Engineer: The target is a cupin domain-containing protein from Burkholderiaceae, possibly just one domain of it: MKKQPEKKDKSAKEEKSAKKEKSPKKGQSTKSSPSKIQSALPYVVNVDNVREIERLNGEHWGSAWKPLTPALDSIPGRLGANLTRLPPGRTACPFHAHAREDEVFFVLSGRGVLRYGNALQEIRAGDCISCPAGMGVAHQLANPFDEDLLFFAVGLNDPHEVCTYPDTGKVMIRSLNKVARLAETPYLDGEPDTPRVLELARSIAGVSVGKSKGKNKKRKR

The starting binder is a 122-residue nanobody: EVQLVESGGGLVQPGGSLRLSCAASGFTLEDNIIGWFRQAPGQEREFVAWIIFETGAAYYSDSAKGRFTISRDNAKNTVYLQMNSLKPEDTGVYFCAKKYWGRSHFGLYISWGQGTQVTVSS

How does it sit?

Analyst: Every structure and binding effect here is computed, not measured. Numbering is sequential along each chain and follows no antibody scheme. The binder's CDR3 loop dominates: its Tyr100 and Trp101 lie against target Ile53, Arg55, Trp65 and Pro67, and its Arg103 pairs with target Glu101 and Glu103. Binder Glu30 and Asp31 in CDR1, and Glu54 in CDR2, form salt bridges with target Arg51.

Engineer: Pick the word for the H105Q variant's binding: stronger or weaker?

Analyst: Much weaker, by prediction. Binder His105 rests against target Cys93, while glutamine leaves no reliably placed complex. A flexible amide may be a poor substitute for the flat ring.

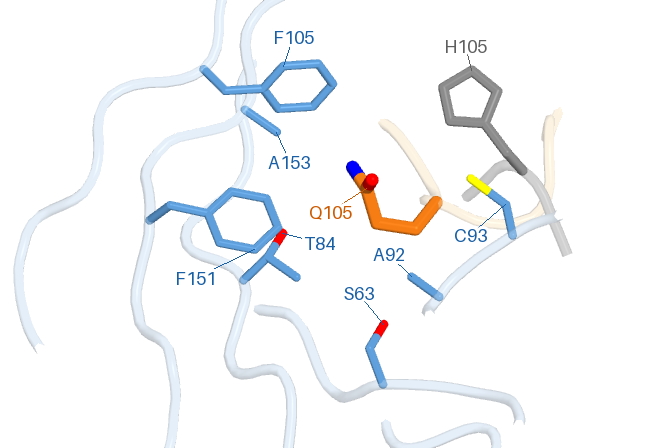
H105Q near target Cys93 and Phe105, with the old side chain gray, the new one orange and target residues blue. Here and below, any dashes link polar atoms that lie close in one sampled model; a bond that most other predictions lack is treated as absent in the text.

Engineer: True or false: R103Y binds less tightly than the parent sequence, our best so far.

Analyst: True, far less tightly in the prediction. Besides its salt bridges, binder Arg103 hydrogen-bonds to target Asn82, Asn157 and the backbone of Gly155 and Leu156. With tyrosine the binding mode is uncertain, plausibly because a neutral ring cannot sustain that network.

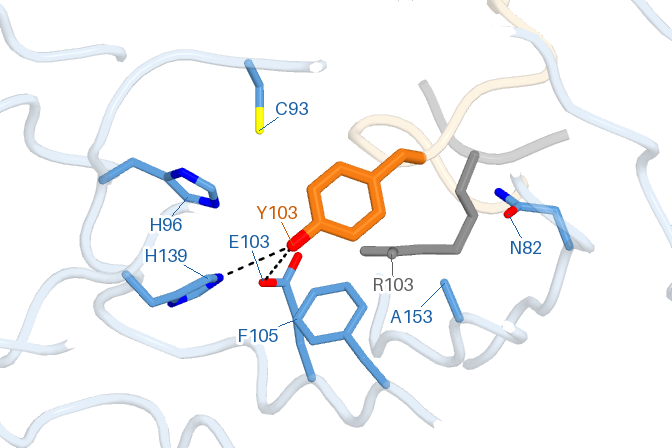
R103Y near target Asn82, His96 and Glu103.

Engineer: Would you expect Y109F to help the binder engage?

Analyst: Yes, it is expected to help. Tyr109 in CDR3 has no consistent contact, whereas phenylalanine nestles against target Asn177, Lys178 and Val179. The binder shifts, bringing its Phe106 against target Trp65. Dropping the hydroxyl may let the ring settle more easily. Y109F joins the parent sequence.

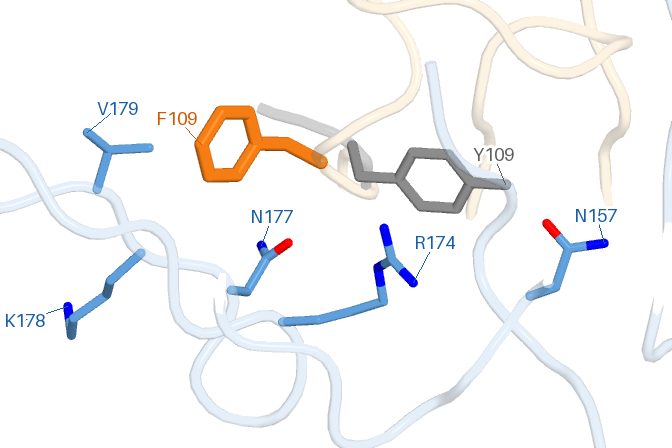
Y109F near target Asn177, Lys178 and Val179.

Engineer: Is F106K an upgrade?

Analyst: No, a large predicted downgrade. Phe106 in CDR3 lies against target Arg55 and Trp65. With lysine the binder sits differently, making a salt bridge to target Glu103 and a backbone hydrogen bond to target Arg174. These apparently cannot replace the aromatic packing.

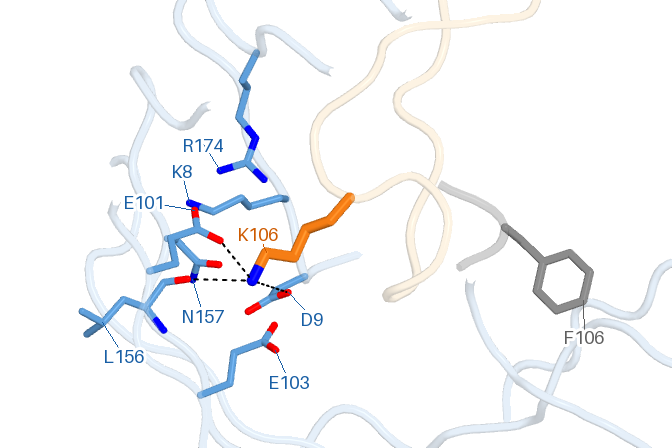
F106K near target Glu103 and Arg174, with the old binder laid onto the new pose.

Engineer: Stronger or weaker with Y100R?

Analyst: Predicted binding is far weaker. Binder Tyr100 hydrogen-bonds to target Arg55 and leans on both Arg55 and Trp65. The variant has no dependable placement. Arginine removes the ring and could be repelled by target Arg55.

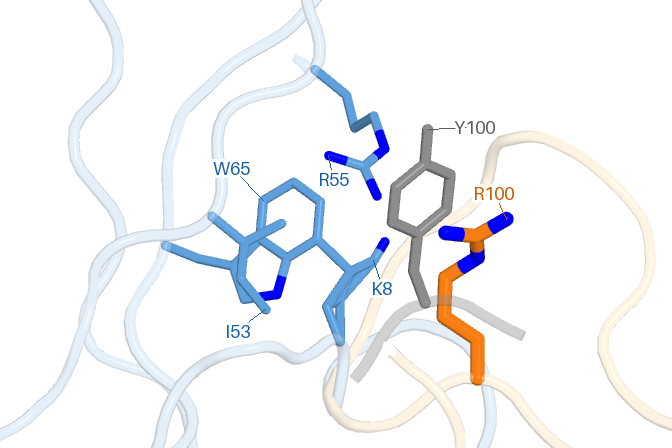
Y100R near target Ile53, Arg55 and Trp65.

Engineer: True or false: Y100G binds less tightly than the parent sequence.

Analyst: True, with a large computed loss. Glycine has no side chain to offer target Arg55 and Trp65, and no clear binding mode emerges. Repulsion cannot explain this one, so losing tyrosine's contacts is the likelier common cause.

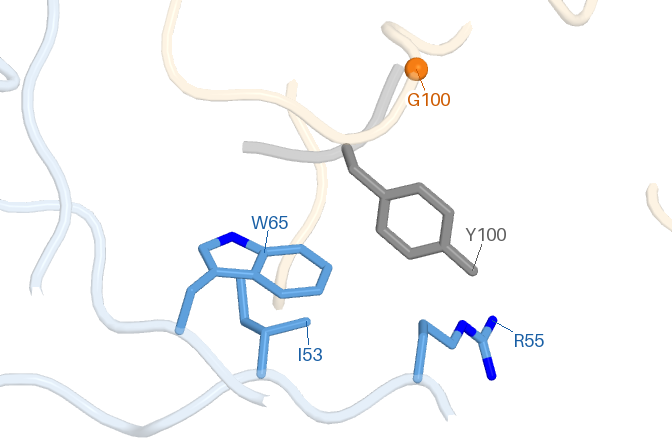
Y100G laid onto the earlier design's pose, near target Ile53, Arg55 and Trp65.

Engineer: Should E30W help engagement?

Analyst: No, it is predicted to hinder it badly. Binder Glu30 meets target Arg51 through packing, a salt bridge and a backbone hydrogen bond. With tryptophan the complex is poorly defined; lost charge, added bulk or both could be responsible.

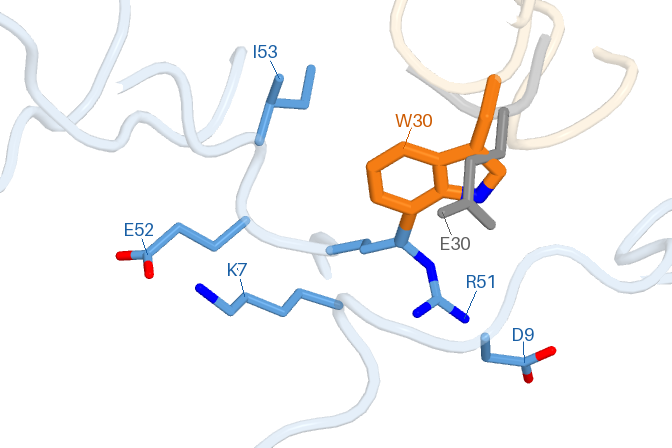
E30W near target Arg51, Glu52 and Ile53.

Engineer: Is R103E an upgrade?

Analyst: No, a steep downgrade as modelled. An acid replaces the binder arginine that pairs with target Glu101 and Glu103, and no convincing arrangement remains. Together with R103Y, this suggests the site needs arginine's positive charge, its hydrogen-bond donors or both.

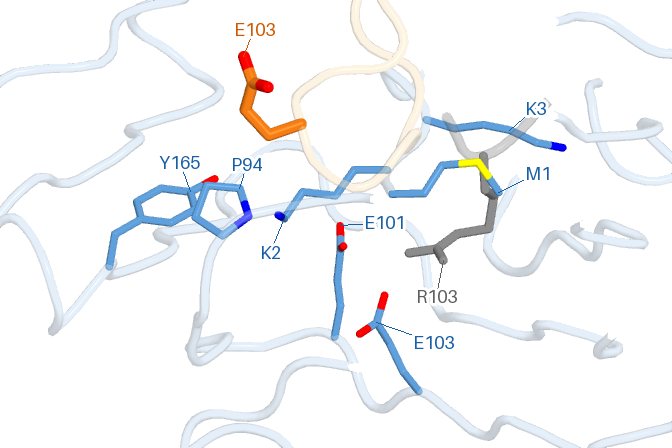
R103E laid onto the earlier design's pose, near target Glu101, Glu103 and Tyr165.

Engineer: Which word fits W50Y, stronger or weaker?

Analyst: Weaker, by a wide predicted margin. Trp50 in CDR2 has no persistent target contact in the parent sequence, and the variant cannot be placed reliably, so contacts don't explain this. The larger ring might support the binder's own loops.

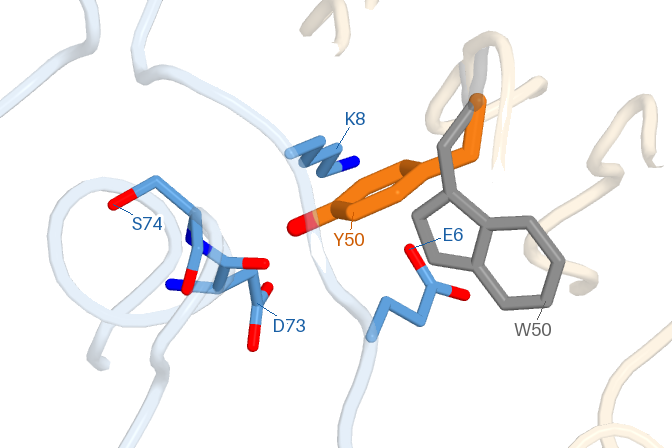
W50Y laid onto the earlier design's pose, near target Asp73 and Ser74.

Engineer: True or false: Y59F loosens binding.

Analyst: False; predicted binding is roughly equal. Either ring at this CDR2 position contacts target Leu41, Asp73 and Ser74, but phenylalanine loses the hydrogen bond to target Pro70's backbone. As the binder shifts, its Arg103 loses a hydrogen bond to target Gly155, and its Phe106 leaves target Trp65. The hydroxyl seems dispensable, but without a gain the parent sequence keeps tyrosine.

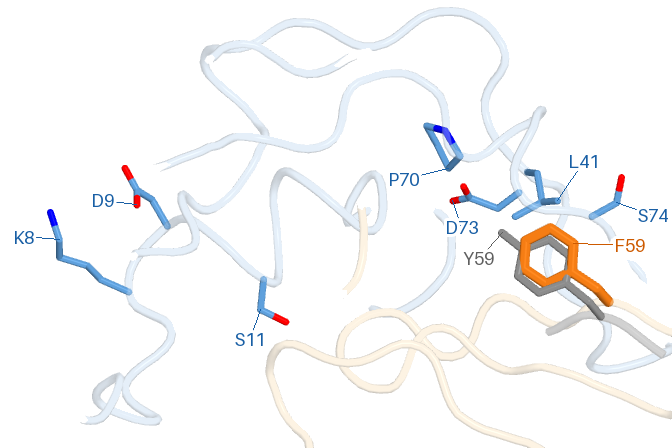
Y59F near target Leu41, Pro70, Asp73 and Ser74.

Engineer: Would you expect A58T to help?

Analyst: Yes, the prediction improves. Ala58 in CDR2 only grazes target Leu41, and threonine just brushes target Ser39 and Leu41. The binder moves, and its Phe106 loses contact with target Trp65. These contacts leave the gain unexplained. A58T is carried forward.

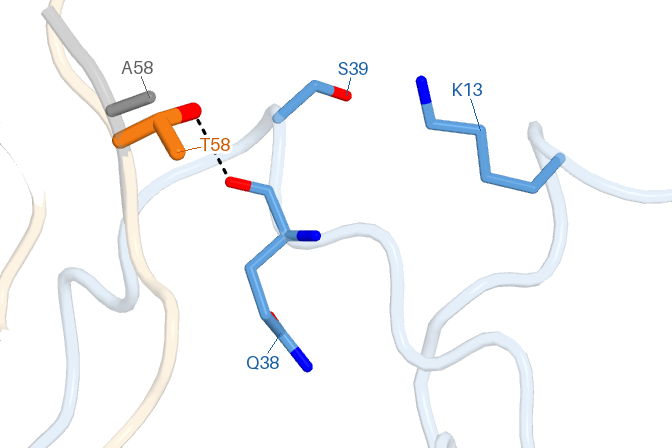
A58T near target Lys13, Gln38 and Ser39.

Engineer: Is I110D an upgrade?

Analyst: Yes, a predicted upgrade. Ile110 in CDR3 makes a backbone hydrogen bond to target Asn177, whereas aspartate skims target Arg55. In the shifted complex, binder Trp50 meets target Ser74 and Pro76 and hydrogen-bonds to Ser74's backbone. Binder Glu30 loses its packing and salt bridge with target Arg51, and binder Phe47 leaves target Ile75. The benefit may come from this repositioning, perhaps aided by attraction to target Arg55. I110D enters the parent sequence.

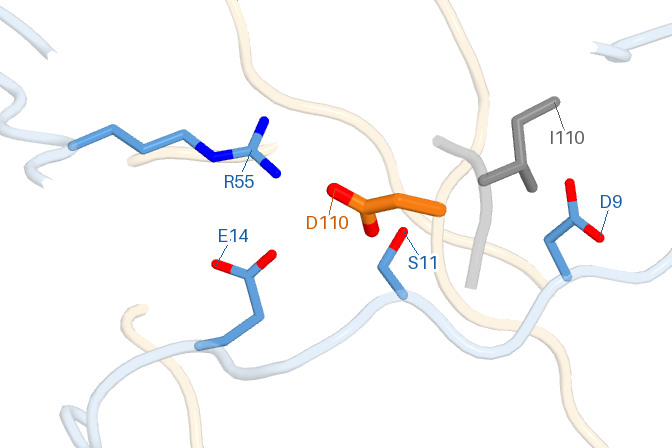
I110D near target Arg55, with the old binder laid onto the new pose.

Engineer: Is binding stronger or weaker with D31F?

Analyst: Weaker, as computed. Binder Asp31 forms a salt bridge with target Arg51 and touches target Ile53. Phenylalanine touches both but cannot pair charges. A shift brings binder Glu30 against target Arg51, pairs binder Glu54 with that arginine and sets binder His105 against target Arg55, yet these gains apparently fall short. Asp31 stays.

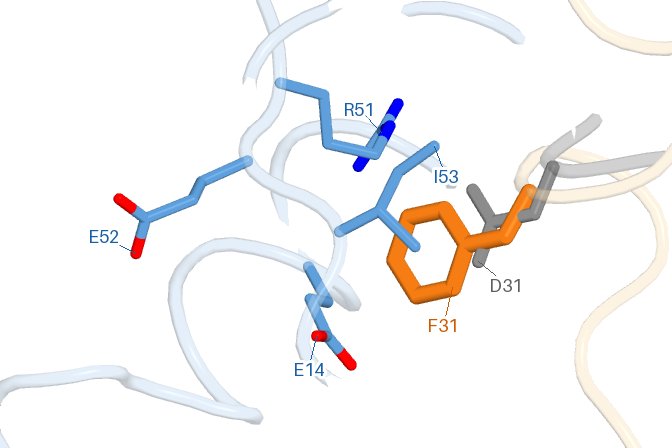
D31F near target Arg51, Glu52 and Ile53.

Engineer: True or false: F27Y binds less tightly than the parent sequence.

Analyst: False; modelled binding is about the same. Neither ring at this CDR1 position keeps contact with the target. The binder shifts and its Glu30 and Glu54 regain salt bridges to target Arg51, with no evident net benefit. Phe27 stays.

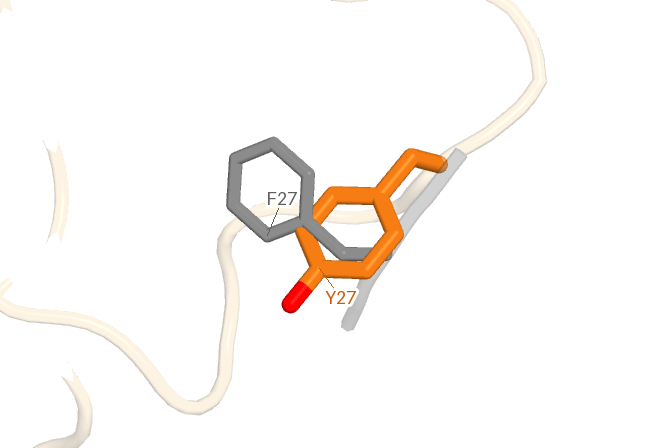
F27Y with the old binder laid onto the new pose and no target residue close enough to draw.

Engineer: Which design comes out best overall?

Analyst: Y109F+A58T+I110D, which has a confidently modelled interface and is predicted to bind far better than the start: EVQLVESGGGLVQPGGSLRLSCAASGFTLEDNIIGWFRQAPGQEREFVAWIIFETGATYYSDSAKGRFTISRDNAKNTVYLQMNSLKPEDTGVYFCAKKYWGRSHFGLFDSWGQGTQVTVSS

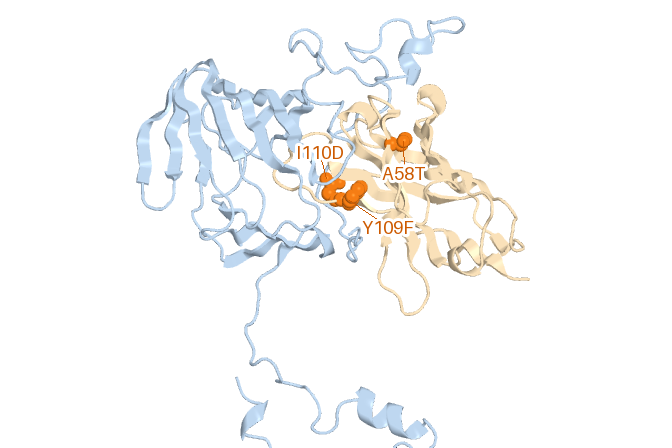
The whole final complex, target pale blue and binder pale orange, with the Y109F+A58T+I110D side chains as orange spheres.

Engineer: So what does this target want from a binder?

Analyst: The predictions favor a CDR3 with Arg103 reaching target Glu103 and the nearby backbone, surrounded by rings: Tyr100 against target Ile53, Arg55 and Trp65, His105 against target Cys93, and Phe106 against target Arg55. Binder Trp101 also sits in the interface, though no variant tests it.

They also favor acidic binder residues at 30 and 31 near target Arg51, and binder Trp50, which ends up beside target Ser74 and Pro76. Binder Phe109, Thr58 and Asp110 each help, possibly by adjusting how the nanobody sits, while its positions 27 and 59 accept either phenylalanine or tyrosine.

They disfavor replacing the binder's Arg103 with an aromatic or acid, removing its rings at 100, 105 or 106, shrinking its Trp50 to tyrosine, or trading its CDR1 acids for bulky aromatics.